Designing an antibody against Fc receptor-like protein 3

The target is an Ig-like C2-type domain of human Fc receptor-like protein 3.

Target sequence: PVLTFRAPRAHTVVGDLLELHCESLRGSPPILYRFYHEDVTLGNSSAPSGGGASFNLSLTAEHSGNYSCDADNGLGAQHSHGVSLRVT

The binder is an antibody Fv, with a heavy chain (HC) and a light chain (LC).

Starting design: VH: EVQLVESGGDLVKPGGSLKLSCAASGFNVGGSRMSWVRQTPDKRLEWVATISRGSGITYYPDTVKGRFTISRDNAKNTLYLQMSSLKSEDTAMYYCTRGGQTDNEPVRAFAYWGQGTSVTVSS VL: NIMMTQSPSSLAVSAGEKVTMNCKSSQSLLYTLVNRNALAWYQQKPGQSPKLLIYWASNRYSGVPDRFTGSGSGTDFTLTISSVQTEDLAVYYCHQYLRASSNTFGGGTKLEIK

Modelled complex:
């Protein structure tokens, strides 16, 4: 799976709404996505018909750090590369 | 079932090197947060290395940074700890650990432990 | 660097008694993104590897008896065994995992059964 950030502007600041989007190009639905900050589970989201899933954050300074996700369709979870976020 | 079996502990002289192995079964090491934790003779527990899931980001405390290297071989499902420039204070039982992986298991806590392998550093 | 201090270093009680042991951190362990304290407790019986008992300060790990209760927040944490059994003879360690790059254990509390 691949994790991406979707933000209203290029530089993220405190108070921004950020969308974490995780998408696996492989695997049969339903797909369960889990989202992590520094390997701490933030939450999960299901894609019962396939495609990706999103998780929204209202940013504070503590949201800086490394984010990742995993995707599991019942055949074993696959974990994304980490993506760093800096909140100013 | 999850199993972790450490090996490679030995008696070595100060300044020496040693490579520890942890054979894993029941899960894939590449998809897990894996760590080494040591227990010194006075029974204190000390974390010494972690490798993250997926991309393999590594973390070390200052006490071992630059001397120890954590790594894994996903094809062999094995975690390693390469130790160099060993000191007497590195004498300990070395445990291989795995973090949690389910929604109810804490990824950063040490959910699974092997039986340990003993390292003694003395003249 | 987050220091962890456990007290007492040892104690002895009779089976059936209530036991309380403490763990104090030099900084708050509150992980604000999930509003949980990044504190775990481990049990190590003689001759065995440590086993996870409690995570996020108060959540019992799978298979841990109800007599084990974790509590506290911020910098002050407590492990309570409501009615000690003979198989609870062990050393108990607390562990902070607030940041991915840092793990610190307390010095342990040895529990003996009279």
């Amino acid at each position: 799976p691949v994790l991406t950030f979707r933000a209203p502007r290029a530089h993220t600041v405190v108070g921004d709404l950020l969308e974490l989007h995780c998408e696996s190009l492989r695997g049969s639905p339903p797909i369960l996505y889990r989202f992590y900050h520094e390997d701490v589970t933030l939450g999960n989201s299901s894609a019962p018909s396939g495609g990706g899933a999103s998780f929204n954050l209202s940013l504070t300074a503590e949201h800086s750090g490394n984010y990742s996700c995993d995707a599991d369709n019942g055949l074993g979870a696959q974990h994304s590369h980490g993506v760093s976020l800096r909140v100013t | 079932e999850v199993q972790l079996v450490e090996s490679g502990g030995d008696l070595v002289k100060p300044g020496g090197s040693l490579k520890l192995s942890c054979a894993a079964s029941g899960f894939n090491v590449g998809g897990s947060r894996m760590s080494w934790v040591r227990q010194t003779p006075d029974k204190r527990l000390e974390w010494v290395a972690t490798i993250s899931r997926g991309s393999g980001i590594t973390y070390y405390p200052d006490t071992v940074k630059g001397r120890f290297t954590i790594s894994r071989d996903n094809a062999k499902n094995t975690l390693y700890l390469q130790m160099s420039s060993l000191k007497s204070e590195d004498t300990a039982m070395y445990y291989c650990t795995r973090g949690g992986q389910t929604d109810n298991e804490p990824v950063r806590a040490f959910a699974y432990w092997g039986q340990g392998t003993s390292v003694t550093v003395s003249s | 660097n987050i220091m962890m201090t456990q007290s007492p270093s040892s104690l002895a009680v009779s089976a059936g008694e209530k036991v309380t042991m403490n763990c104090k951190s030099s900084q708050s362990l509150l992980y604000t993104l999930v509003n949980r304290n990044a504190l775990a407790w481990y049990q190590q019986k003689p001759g065995q590897s440590p086993k996870l008992l409690i995570y996020w300060a108060s959540n019992r790990y799978s298979g841990v008896p109800d007599r084990f209760t974790g509590s506290g927040s911020g910098t002050d944490f407590t492990l309570t065994i409501s009615s000690v059994q003979t198989e609870d003879l062990a050393v108990y360690y607390c562990h902070q995992y607030l940041r991915a790059s840092s793990n610190t254990f307390g010095g342990g509390t040895k529990l003996e059964i009279k």

The site spans strand residues R34, Y36, H37, V40, T41, L42, L57, N66 and Y67, loop residues E38, D39, H79 and G82, and helical E62 and H63. Binder residues are marked HC or LC; unmarked residues belong to the target. Numbering runs sequentially along each chain, not by an antibody scheme.

All structures and outcomes here are computed predictions, plausible but unverified by measurement. Each round changes the template, meaning the best design so far, which is initially the starting design.

Problem: Would a variant with D to Q at HC position 103 be preferred over the template for engaging the target?

Solution: No; neither is predicted to bind better. HC D103, in CDR-H3, forms a salt bridge with R34, whereas neutral glutamine only brushes L32, R34 and N44. The bridge apparently adds little. The template stays.

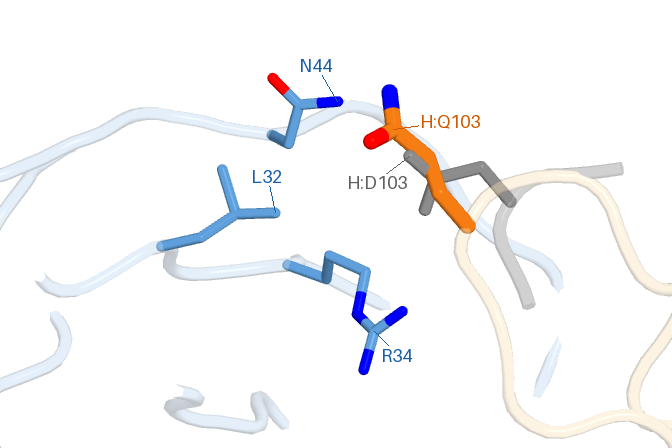
D to Q at HC position 103 near target L32, R34 and N44, with the old side chain gray, the new one orange and target residues blue. Dashes in these pictures mark polar contacts in a single prediction; the description keeps to bonds found in a majority of the models.

Problem: How do D to S at HC position 103, V to P at HC position 107 and Y to W at LC position 31 together affect binding?

Solution: Negatively, with a large predicted loss. In the template, HC V107 rests against D39, while LC Y31, in CDR-L1, hydrogen-bonds to the side chain and backbone of H37 and lies against V40. The variant cannot be placed reliably, so its contacts are unknown and no single substitution takes the blame. It is dropped.

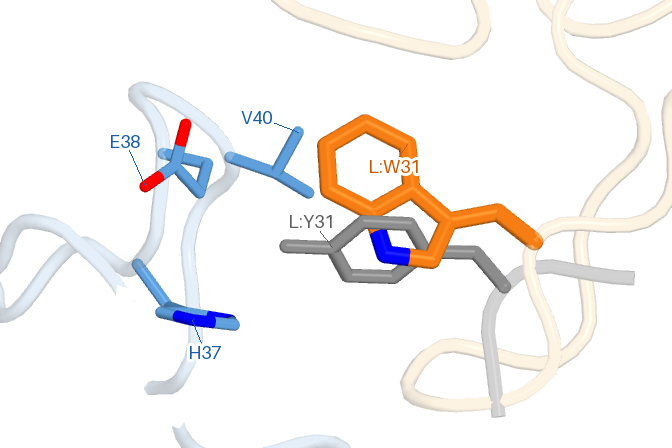
Y to W at LC position 31, with target H37, E38 and V40.

Problem: Should we worry that D to S at HC position 103, alone, might wreck binding?

Solution: No, it seems to leave predicted binding alone. Short, uncharged serine gives up the salt bridge and merely grazes R34. This points to the other substitutions, or the combination, as the previous round's trouble. The template stays.

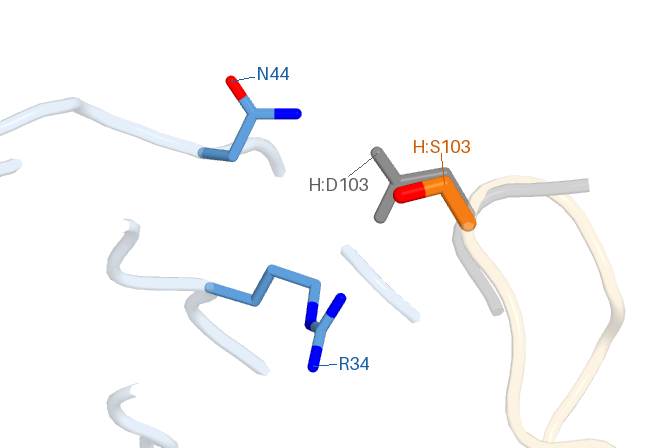
D to S at HC position 103, with target R34 and N44.

Problem: Would D to E at HC position 103 be expected to raise or lower binding?

Solution: Neither; it likely leaves binding unchanged. Glutamate keeps the negative charge but is longer, and it skims R34 and N44 without recreating the bridge. Charge here seems unimportant, and the template stays.

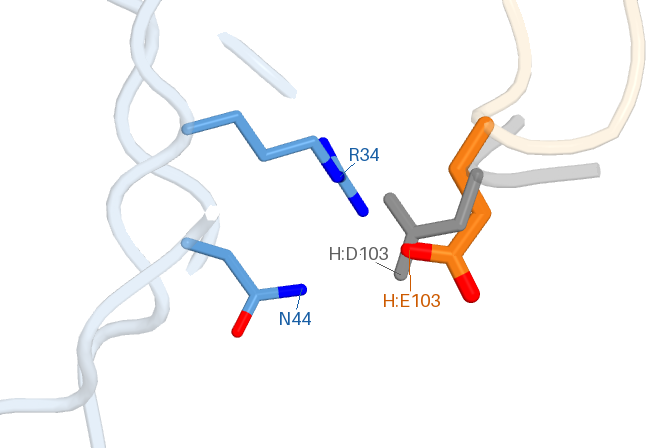
D to E at HC position 103, with target R34 and N44.

Problem: Does Y to V at HC position 59 reduce binding?

Solution: No, predicted binding holds. HC Y59, in CDR-H2, only grazes E38, and the smaller valine makes no lasting contact, so there seems little to lose in this pose. The tyrosine stays.

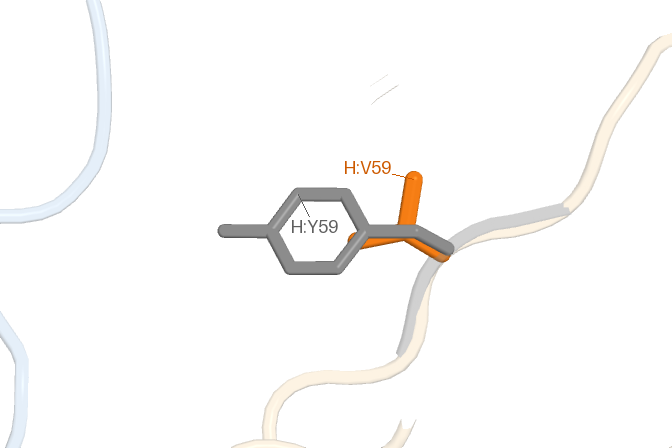
Y to V at HC position 59, with the old binder laid onto the new pose and no target residue close enough to draw.

Problem: Would V to H at HC position 107, R to Y at HC position 108 and L to Y at LC position 33 be preferred over the template?

Solution: No, the template is predicted to bind far better. There, HC V107 and HC R108 lean on D39, the arginine also touches V40 and hydrogen-bonds to the E38 backbone, and LC L33 nestles against H37, E62 and H63. Rigid rings may crowd these close contacts, but the variant has no trustworthy pose in which to check. It is discarded.

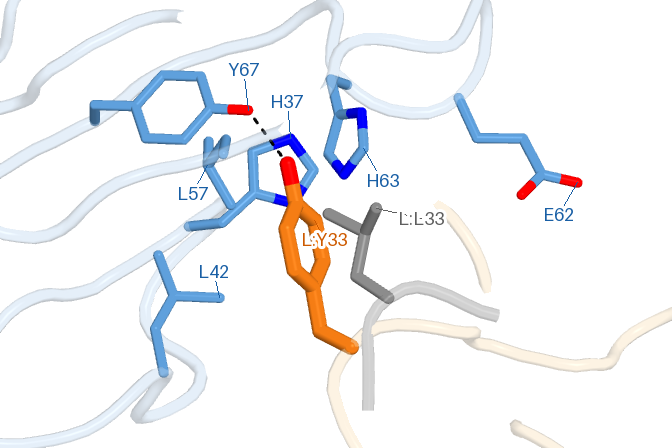
L to Y at LC position 33, with target H37, L42, L57, E62, H63 and Y67.

Problem: What is the effect of Y to E at LC position 31?

Solution: Negative, and strongly so in the prediction, which yields no dependable pose. Glutamate lacks the ring that covers V40 and the hydroxyl positioned for H37, and it brings negative charge toward acidic E38 and D39. Any of these could explain the loss. The tyrosine stays.

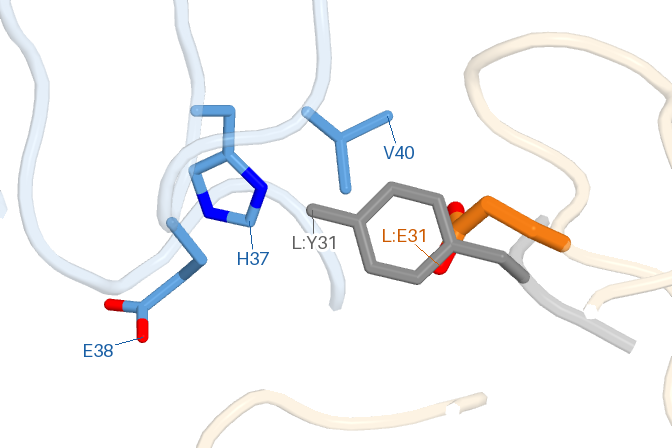
Y to E at LC position 31, with target H37, E38 and V40.

Problem: Should we fear that P to N at HC position 106 ruins binding?

Solution: No, it is predicted to enhance it. The CDR-H3 proline makes no lasting contact. Asparagine settles against Y36, and its backbone hydrogen-bonds to both the backbone and side chain of T41. Proline has no backbone NH, so restoring that donor plausibly lets the loop pair with the target strand.

Elsewhere, HC Y59 gains a hydrogen bond to E38, and HC R53 trades its salt bridge with D39 for close contact and a hydrogen bond from its own backbone. HC D103 loses its bridge to R34, and LC L33 leaves E62. This variant becomes the template.

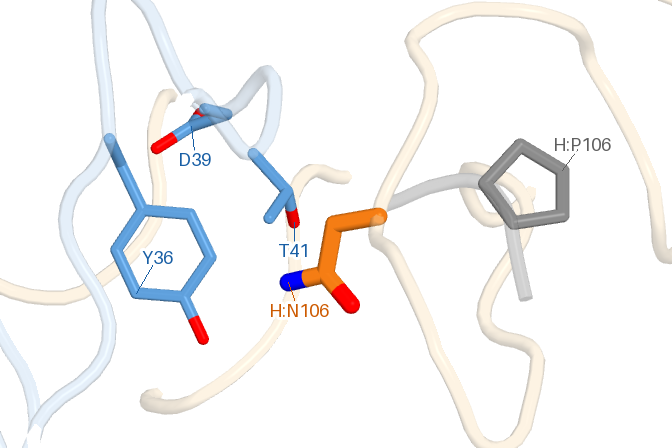
P to N at HC position 106, with target Y36, D39 and T41.

Problem: Would G to Y at HC position 54 be expected to raise or lower binding?

Solution: Raise it, most likely. The CDR-H2 glycine has no side chain to offer, whereas tyrosine lies against H79, taking over that contact from HC R53. A broad ring plausibly suits the flat histidine. The substitution joins the template.

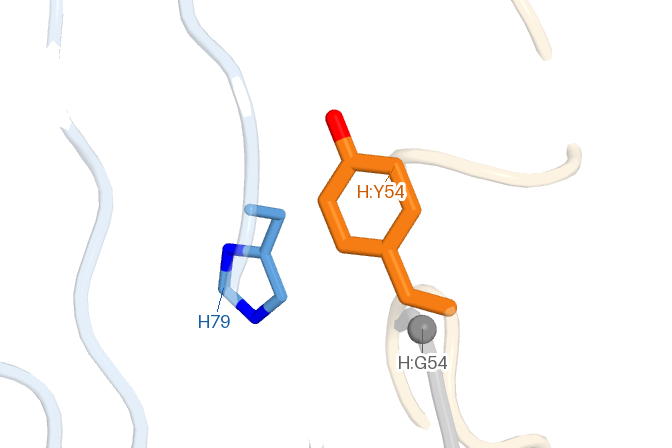
G to Y at HC position 54, with target H79.

Problem: Do G to L at HC position 100, R to N at HC position 108 and A to S at LC position 100 reduce binding?

Solution: No, together they increase predicted binding. HC N108 keeps the arginine's hydrogen bond to the E38 backbone but releases V40. In CDR-L3, LC S100 hydrogen-bonds to E38, which alanine only touched; a hydroxyl is a natural partner for a carboxylate. HC position 100 makes no steady target contact with either residue. The credit cannot be divided, and all three substitutions are carried forward.

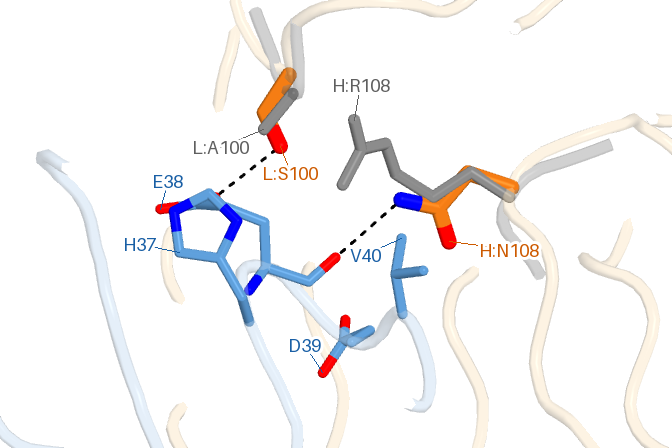
R to N at HC position 108 and A to S at LC position 100, with target H37, E38, D39 and V40.

Problem: Would R to K at HC position 53, Y to E at HC position 54 and L to M at LC position 33 be preferred over the template?

Solution: No, the template is predicted to bind better. HC K53 keeps the D39 contacts and adds Y36, and HC E54 still meets H79. LC M33 retains the leucine's current neighbours, H37, L42, L57 and H63, while reaching Y67 and hydrogen-bonding through its backbone to E62. HC S55 gains a bond to the G82 backbone.

However, LC Y31 loses its hydrogen bond to the H37 backbone, and LC T32 loses its bond to H63. Those losses, or the missing ring beside H79, may outweigh the gains. The template stays.

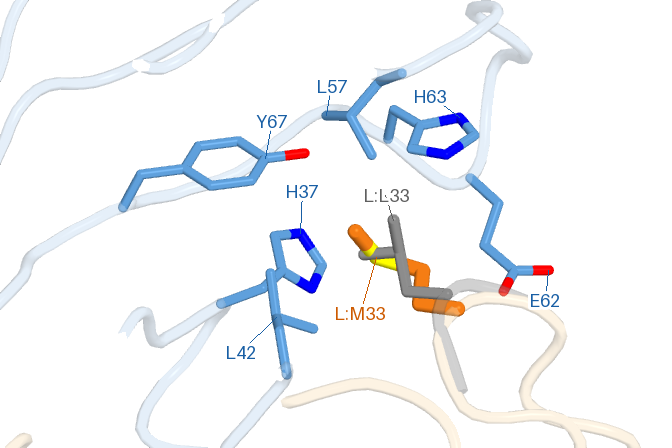
L to M at LC position 33, with target H37, L42, L57, E62, H63 and Y67.

Problem: What does L to R at LC position 33 do to binding?

Solution: Harm, and severe harm by prediction, with no credible pose emerging. Leucine fits among H37, L42, L57 and H63, a partly greasy patch where a long, charged arginine is probably costly to bury. The leucine stays.

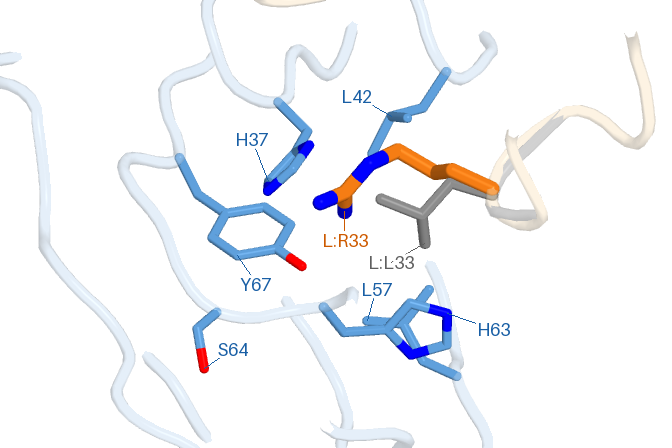
L to R at LC position 33, with the variant laid onto the earlier design's pose beside target H37, L42, L57, H63, S64 and Y67.

Problem: Is there reason to worry about D to G at HC position 103?

Solution: No, predicted binding is about the same. The aspartate now only brushes R34, as does glycine, so the side chain appears dispensable. The template stays.

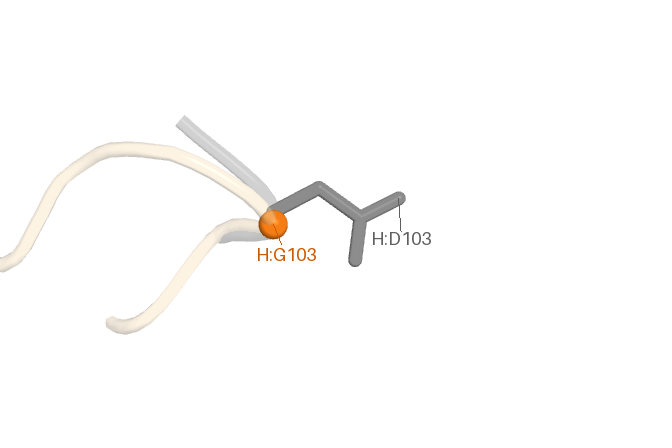
D to G at HC position 103, with no target residue close enough to draw.

Problem: Would R to Y at HC position 53, Y to W at HC position 54 and S to G at LC position 100 be expected to raise or lower binding?

Solution: Lower it, most likely by a lot. HC Y53 preserves the D39 contacts and joins HC W54 against H79, while LC G100 loses the hydrogen bond to E38. Losing that bond and the positive charge near D39 may matter, but the contacts do not fully explain so large a drop. The variant is set aside.

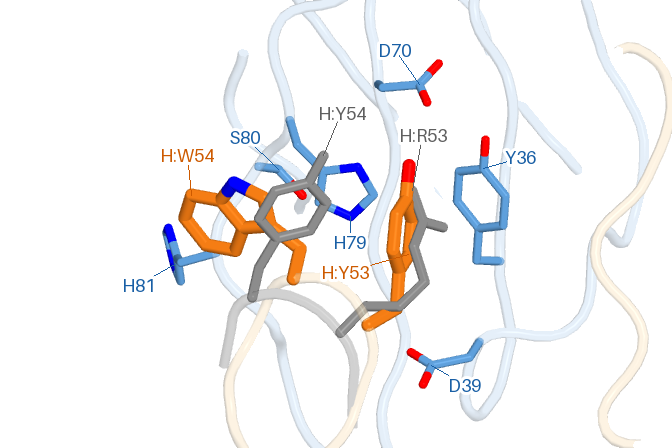
R to Y at HC position 53 and Y to W at HC position 54, with target Y36, D39, D70, H79, S80 and H81.

Problem: Does D to N at HC position 103 reduce binding?

Solution: No, it is predicted to hold. Asparagine keeps the shape without the charge and grazes R34 just as aspartate does, in keeping with an indifferent position. The template stays.

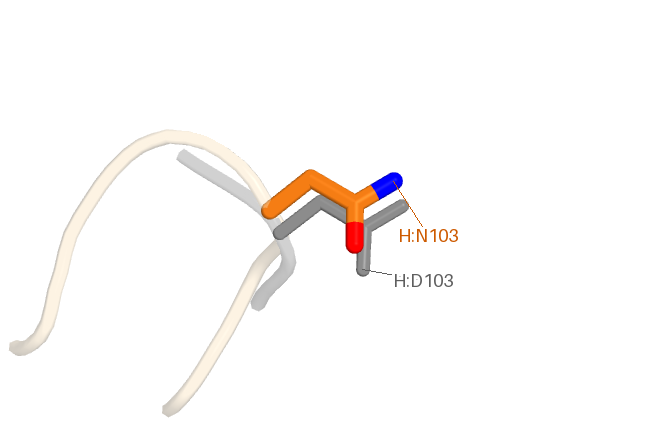
D to N at HC position 103, with no target residue close enough to draw.

The best design overall carries HC Y54, HC L100, HC N106, HC N108 and LC S100. It is predicted to bind far better than the start, with moderate confidence in its interface.

Final design: VH: EVQLVESGGDLVKPGGSLKLSCAASGFNVGGSRMSWVRQTPDKRLEWVATISRYSGITYYPDTVKGRFTISRDNAKNTLYLQMSSLKSEDTAMYYCTRGLQTDNENVNAFAYWGQGTSVTVSS VL: NIMMTQSPSSLAVSAGEKVTMNCKSSQSLLYTLVNRNALAWYQQKPGQSPKLLIYWASNRYSGVPDRFTGSGSGTDFTLTISSVQTEDLAVYYCHQYLRSSSNTFGGGTKLEIK

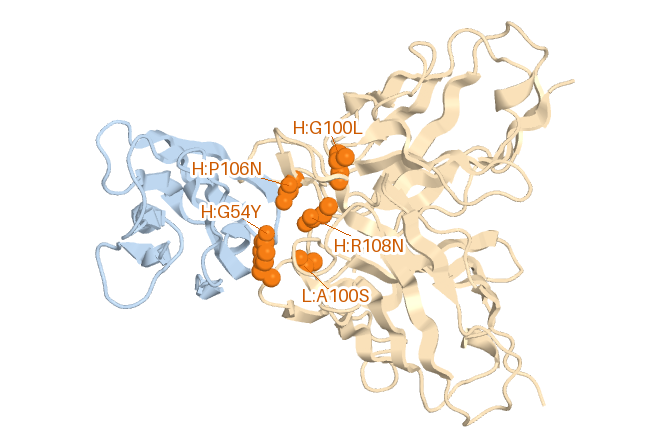
The whole final complex, with the target pale blue, the binder pale orange and side chains that differ from the start as orange spheres.

The predictions favor a binder that grips the target from Y36 to L42. They favor asparagine at HC position 106, with its backbone free to pair with T41, and tyrosine at HC position 54 against H79. Acidic E38 and D39 are met by hydrogen-bond donors and positive charge: HC R33 forms a salt bridge with D39, HC R53 rests against it, and HC Y59, HC N108 and LC S100 bond to E38, though none is individually shown to be essential. On the light chain, they favor LC Y31 for H37 and V40, and hydrophobic LC L33 beside L42 and L57, supported by LC T32 at E62 and H63 and LC W56 on V40.

They disfavor glutamate at LC position 31, arginine at LC position 33 and, less certainly, the combinations that bring new bulky rings to established contacts. HC position 103 tolerates every replacement tried alone, so pursuing R34 from there offers no predicted gain.